Side-chain swaps in a minibinder for a bacterial plasmid stabilization protein

One aspartate stands out on the target, a bacterial plasmid stabilization protein: it lies at the start of a helix, within reach of two helices of a 94-residue minibinder. All structures and binding effects here are computed estimates that no experiment has tested.

Target sequence: MYKIFPYKKAVKYYESLDDKTAKRVNNAIEAISKNPFEGAHIKRLRGTHEGKYRYAVGDLRIVYRVNAEDKTILIEAIGPRGDIYK

Starting binder: MTEEEKYKEAARHFYMEYLIEQRKKMVEILKKYSSKLSKKQIKKLKKELFKVKRKRGDKMLKNPELVSTKKGQKKFQKEVAKELERIVKKAANQ

Predicted complex (target, then binder):
Amino acid sequence: MYKIFPYKKAVKYYESLDDKTAKRVNNAIEAISKNPFEGAHIKRLRGTHEGKYRYAVGDLRIVYRVNAEDKTILIEAIGPRGDIYK
Amino acid sequence: MTEEEKYKEAARHFYMEYLIEQRKKMVEILKKYSSKLSKKQIKKLKKELFKVKRKRGDKMLKNPELVSTKKGQKKFQKEVAKELERIVKKAANQ
């Protein structure tokens, strides 16, 4: 399993969620930790976000970077699809 | 890698587990006492509980050896959950 470290702004957004949505995000984080590279909800990002990934949770996105050498996932942002990439 | 750097790294990797677990505990605790609390009280309590969780997490990151072992991690989780429940129980019994 990969180790997870969320950035401060990802924590802030997570804490703003209602409990039902937070549970879905919890499940998504578990899935990312087991396999950050592959899955129906996972896409590799391009352009200004090259080298990052996103996991889709309904209308939300979890944007993360992977350090495979030490098996660490940095969760950079959690937020709505339209806003997360800015 | 120094002993302090090892402790800081371990605490950082524990941090998301802490956030997830304590969020689950907050939901459980508020549900347990919900019959004695108004919706307005629950909203106020959620803000207070998040603040306590953040303060305890910040202290843990500053003192990472507290969570350098699985035993220490479990102890820390229990202590935070106990503090959260004490706050809710006090409000429910007022």

Each round alters the parent sequence, meaning the best binder so far, and is judged against it.

Problem 1. Is the Arg23His variant expected to keep, gain or lose binding?

Solution. It is likely to lose a great deal. Binder Arg23, on helix 1, hydrogen-bonds to the backbone of target Tyr14 and Leu17, rests against Tyr14 and Ala22, and forms a salt bridge with Asp19. Histidine, shorter and mostly uncharged, probably cannot sustain this network, and the variant has no reliable bound position.

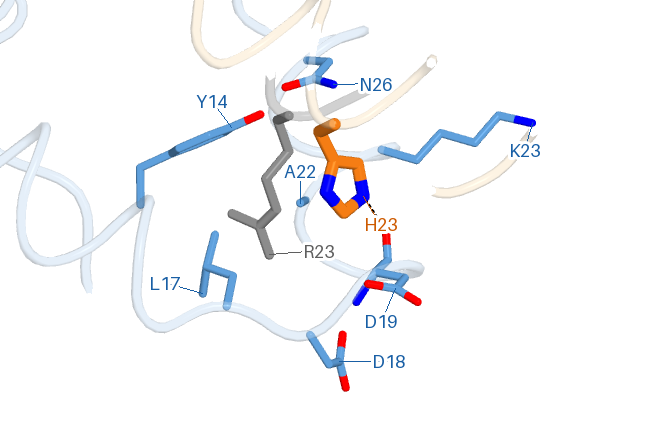
Arg23His, with the old side chain gray, the new one orange, and target residues including Tyr14, Leu17 and Asp19 blue. Here and below, any dashes link polar atoms that lie close in one sampled model; the discussion ignores those that don't recur across predictions.

Problem 2. Does Arg23Ile help or harm predicted binding?

Solution. It harms it severely, and the binder cannot be placed with confidence. Isoleucine has neither a charge for target Asp19 nor side-chain donors for the backbone that arginine engages.

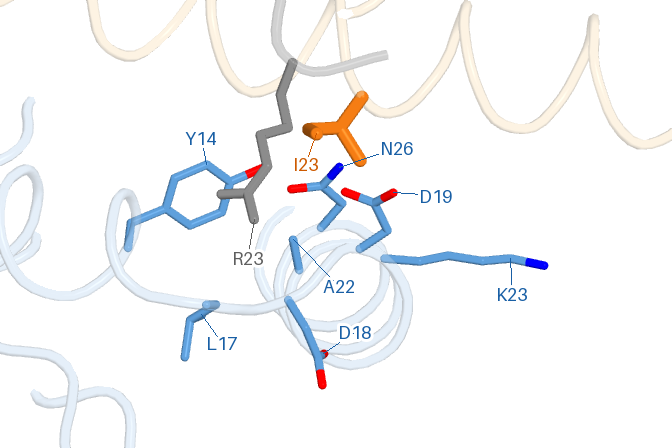
Arg23Ile beside target Tyr14, Leu17, Asp19 and Ala22.

Problem 3. If Arg23Leu were adopted, would it be worth keeping?

Solution. No, predicted binding declines steeply, and no dependable complex emerges. Leucine could in principle lean on target Tyr14 and Ala22, so arginine's polar contacts seem to be what is missed.

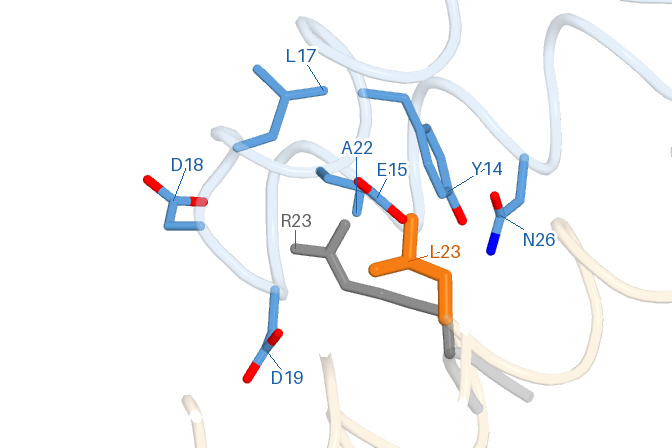
Arg23Leu laid onto the parent's pose, near target Tyr14, Asp19 and Ala22.

Problem 4. With Glu9Lys, does the binder become less sticky toward the target?

Solution. No, it is predicted to become stickier. Glu9, on binder helix 1, has no lasting partner, whereas lysine lies against target Asp70 and forms a salt bridge. Replacing a like charge with an opposite one plausibly explains the gain. This variant becomes the parent sequence.

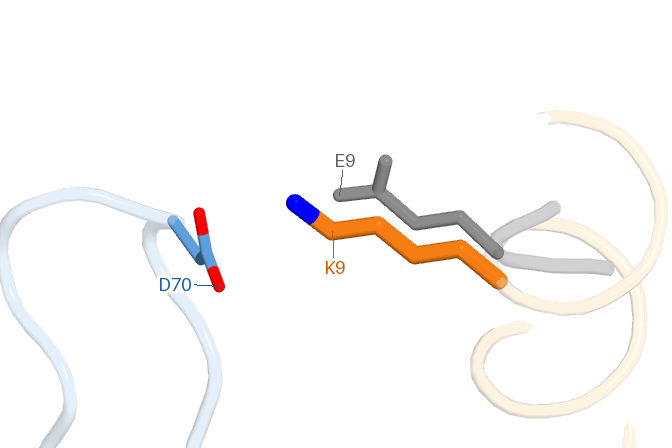
Glu9Lys beside target Asp70.

Problem 5. What is the call on Ile20Arg: keep, cut or indifferent?

Solution. Cut; modelled binding worsens. Either side chain on helix 1 touches target Asn26, but binder Val27 and Lys46 lose their contacts with target Asp19, and binder Arg54 loses its salt bridge to target Glu15. The long arginine may shift how the binder sits.

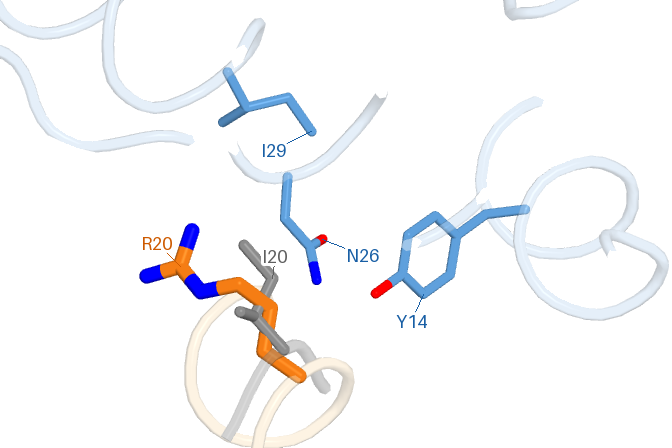
Ile20Arg with target Tyr14, Asn26 and Ile29.

Problem 6. Would ordering Met16Ile give a better binder than the parent sequence?

Solution. No, a far worse one is predicted. Met16, on binder helix 1, nestles among target Ile4, Pro6 and Ile29; with isoleucine, the docking becomes uncertain. This hydrophobic patch may need methionine's flexible reach, which a shorter, branched chain lacks.

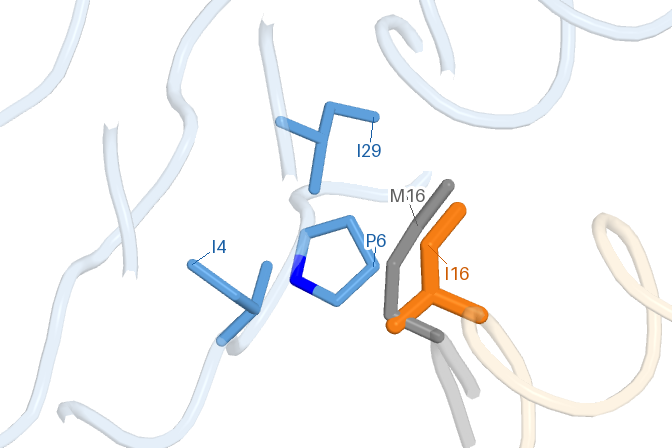
Met16Ile with target Ile4, Pro6 and Ile29.

Problem 7. With Lys9 now in the binder, is Arg23Leu expected to keep, gain or lose binding?

Solution. It is likely to lose heavily, again leaving no trustworthy complex. The added salt bridge to target Asp70 apparently cannot make up for arginine's bonds to target Tyr14, Leu17 and Asp19.

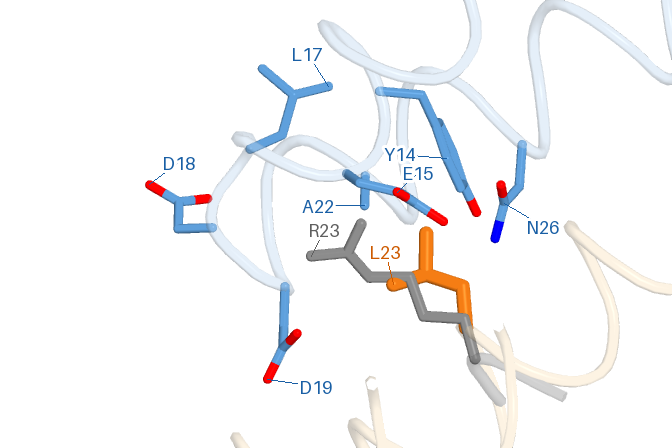
Arg23Leu overlaid on the parent's pose, near target Tyr14, Leu17 and Asp19.

Problem 8. Put plainly, does Ile20Leu help or harm?

Solution. It harms predicted binding. Isoleucine touches target Asn26, while leucine also reaches Tyr14 and Ile29. The contacts do not explain the loss, a reminder that touching more residues need not mean fitting better.

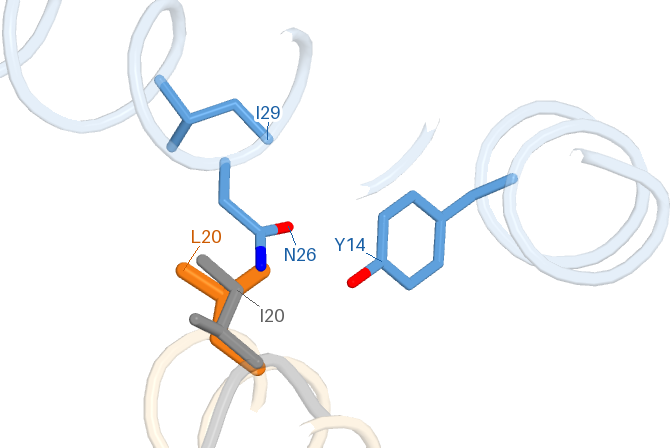
Ile20Leu with target Tyr14, Asn26 and Ile29.

Problem 9. Would Lys24Glu and Lys46Arg, adopted together, be worth keeping?

Solution. Yes, computed binding improves. Position 24, on binder helix 1, only grazes target Asn26 before and after. Position 46, on helix 2, keeps its salt bridge to target Asp19, where arginine's broad charged tip may pair better. This round cannot divide the credit, and both swaps enter the parent sequence.

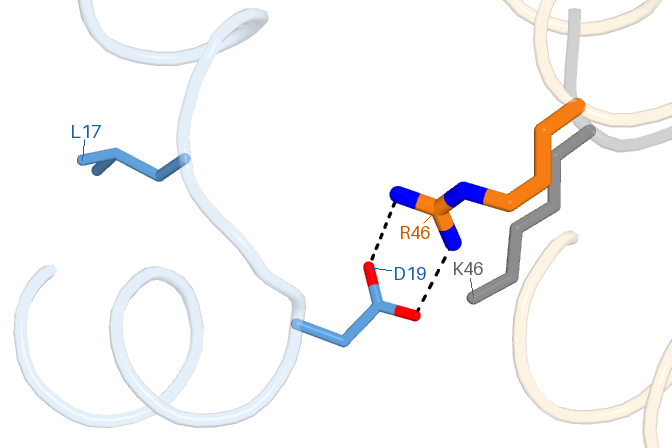
Lys46Arg beside target Leu17 and Asp19.

Problem 10. Does Glu21Arg make the binder less sticky?

Solution. No, it is predicted to be about equally sticky. Neither residue at this helix 1 position holds a steady contact with the target, which probably explains why reversing the charge matters so little. The parent sequence stays.

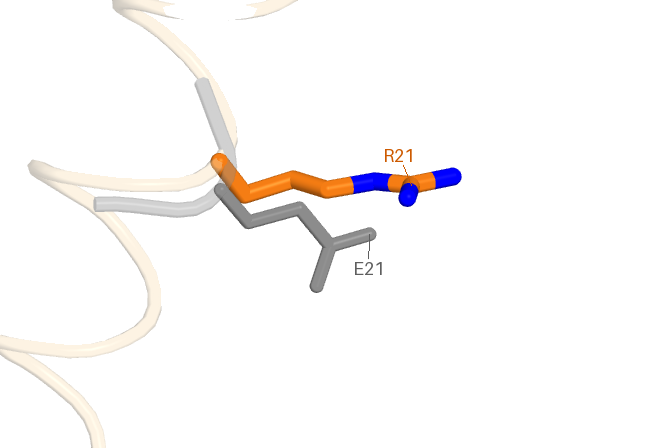
Glu21Arg, with no target residue close enough to draw.

Problem 11. Is Lys53Arg one to keep, to cut or to regard with indifference?

Solution. Cut; predicted binding worsens. Binder Lys53, on helix 2, forms a salt bridge with target Glu15, and arginine retains it while also pressing against that residue. These contacts leave the decline unexplained, but arginine is evidently no automatic upgrade on lysine.

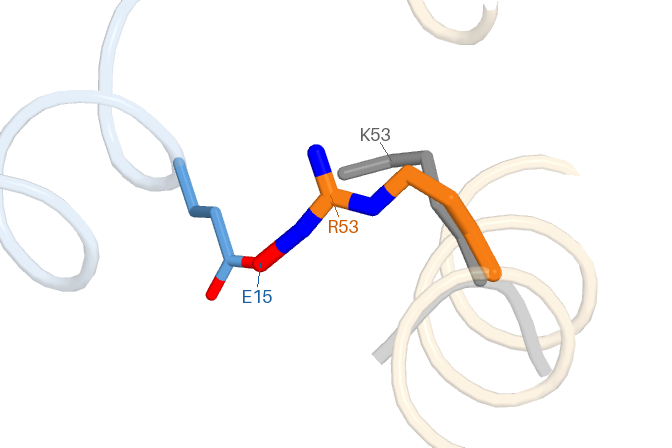
Lys53Arg beside target Glu15.

Problem 12. Would ordering Glu24Arg with Arg46Tyr give a better binder?

Solution. No, a worse one is expected. Binder position 24 gives up its faint touch on target Asn26, and position 46 trades its salt bridge with target Asp19 for a hydrogen bond. Losing the charge pair is a plausible cause, though neither swap is tested alone.

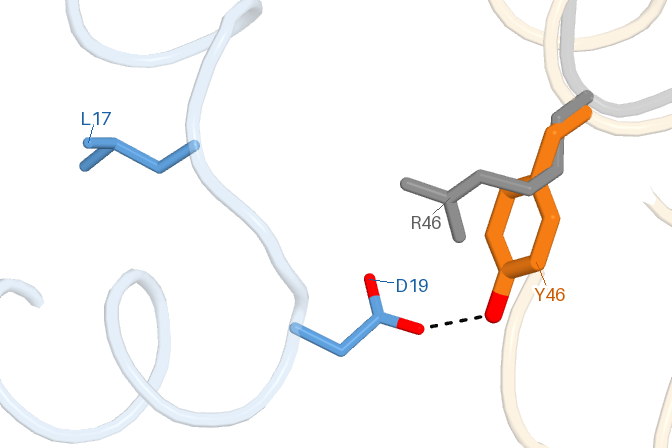
Arg46Tyr beside target Leu17 and Asp19.

Problem 13. Is a variant with Arg12Lys and Arg46Ala expected to keep, gain or lose binding?

Solution. It is likely to lose by a wide margin. In the parent sequence, Arg12 on helix 1 lies against target Phe5, and Arg46 pairs with target Asp19. The variant has no convincing bound arrangement. Alanine cannot form a salt bridge, but either swap could contribute.

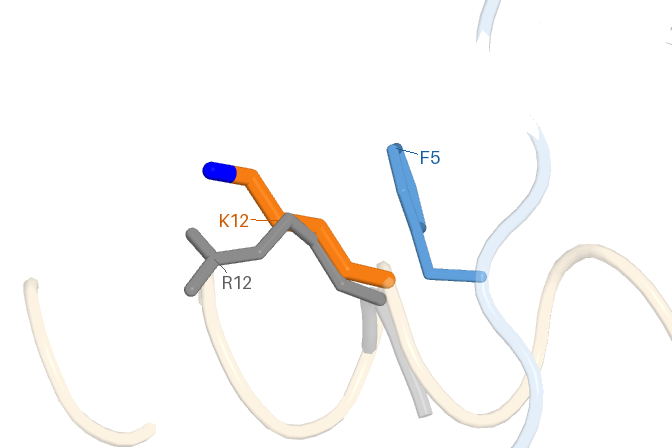
Arg12Lys beside target Phe5.

Problem 14. Does His13Tyr help or harm binding?

Solution. Neither, really, by prediction. His13, on binder helix 1, touches target Lys3 and hydrogen-bonds to Thr72. Tyrosine drops that bond but spreads across target Lys3, Phe5 and Thr72, so broader packing may offset the loss. The parent sequence keeps histidine.

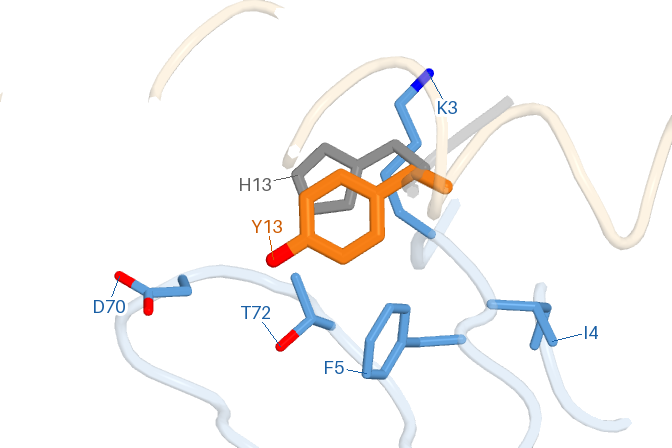
His13Tyr with target Lys3, Phe5 and Thr72.

Problem 15. If Arg46Lys were adopted, would it be worth keeping?

Solution. No, modelled binding declines. Lysine still pairs with target Asp19, but binder His13 loses its hydrogen bond to target Thr72, and binder Phe50 leaves target Glu15. New contacts, including binder Met16 with target Tyr14, apparently do not compensate. Because binder Glu24 stays, this isolates position 46 and suggests that arginine contributes to the gain in round 9.

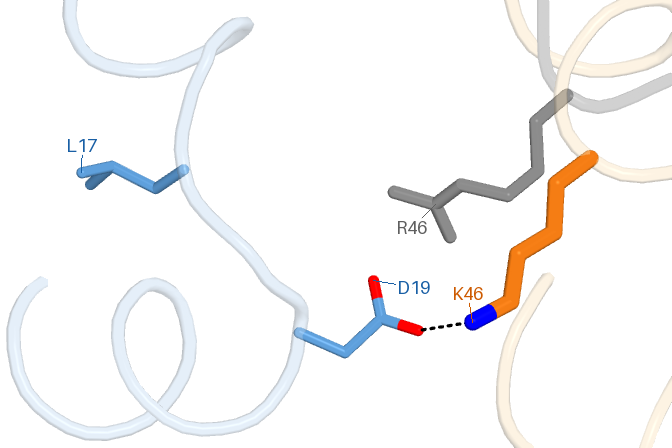
Arg46Lys beside target Leu17 and Asp19.

Problem 16. With Arg12Gly, does the binder become less sticky?

Solution. No, predicted stickiness is about equal. Arginine rests on target Phe5, while glycine merely brushes Ile4, Phe5 and Pro6. Binder His13, Tyr15 and Met16 gain contacts with target Phe5, Val11 and Tyr14 respectively, perhaps compensating, although the two contacts lost in round 15 vanish here too. This tolerance hints that Arg46Ala is the costlier swap in round 13. The parent sequence is unchanged.

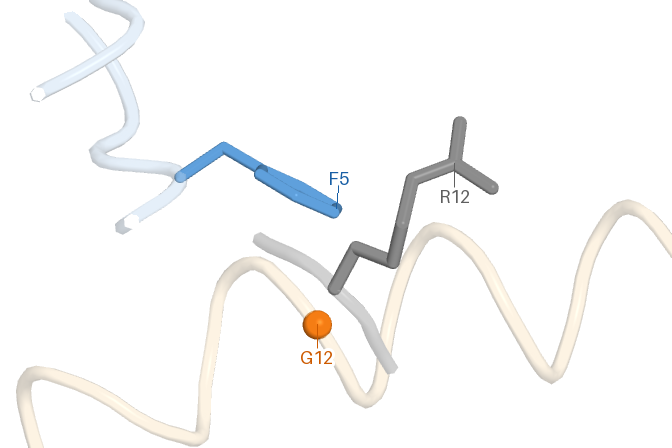
Arg12Gly beside target Phe5.

Problem 17. What is the call on Phe50Asn: keep, cut or indifferent?

Solution. Keep; predicted binding improves greatly. Both side chains, on binder helix 2, sit against target Glu15, so the contacts alone do not explain the gain. A small polar amide may suit that charged neighbour better than a bulky hydrophobic ring. The swap joins the parent sequence.

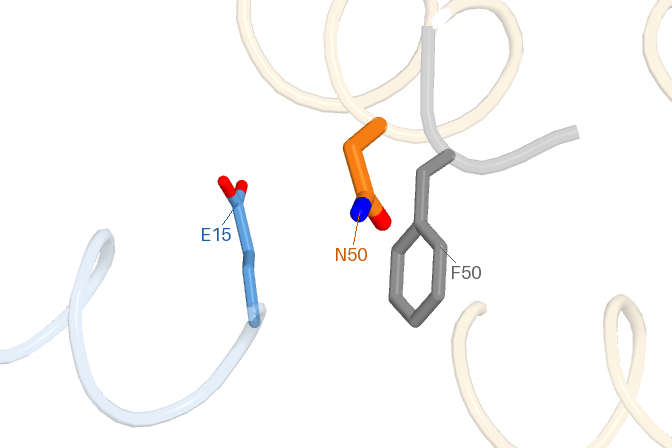
Phe50Asn beside target Glu15.

Problem 18. Would ordering Arg23Ala give a better binder than the present one?

Solution. No, a far worse one is predicted, with no reliable placement on the target. Alanine's methyl group cannot replace arginine's bonds to target Tyr14, Leu17 and Asp19. So small a residue is unlikely to clash, which points to lost interactions as the cause.

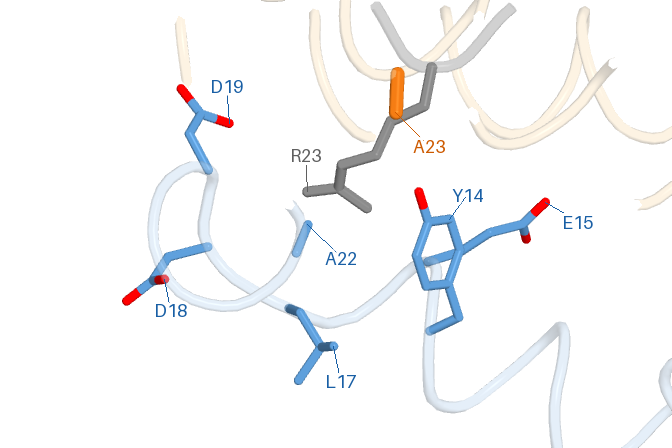
Arg23Ala with target Tyr14, Leu17, Asp19 and Ala22.

The best design overall comes from round 17. It carries Glu9Lys, Lys24Glu, Lys46Arg and Phe50Asn, has a confidently modelled interface, and is predicted to bind far better than the starting binder.

Final binder: MTEEEKYKKAARHFYMEYLIEQREKMVEILKKYSSKLSKKQIKKLRKELNKVKRKRGDKMLKNPELVSTKKGQKKFQKEVAKELERIVKKAANQ

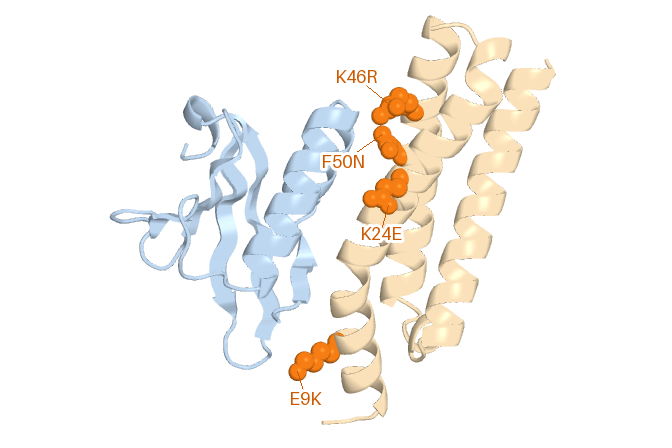
The whole final complex, with the target pale blue, the binder pale orange and side chains that differ from the start as orange spheres.

For this target, the predictions favor two anchors on binder helix 1: arginine at 23, engaging target Asp19 and the backbone of Tyr14 and Leu17, and methionine at 16, against target Ile4, Pro6 and Ile29. At binder position 20 they prefer isoleucine to leucine or arginine. Around this core, they favor positive or polar partners for the target's acids: binder Lys9 for Asp70, binder Arg46 for Asp19, and binder Asn50 for Glu15, which also pairs with binder Arg54.

Binder positions 12, 13 and 21 tolerate the single swaps tried, and Glu24 has no separately shown benefit. The predictions argue against replacing binder Arg23, putting isoleucine at 16, giving up arginine at 46, retaining phenylalanine at 50, or exchanging lysine for arginine at 53.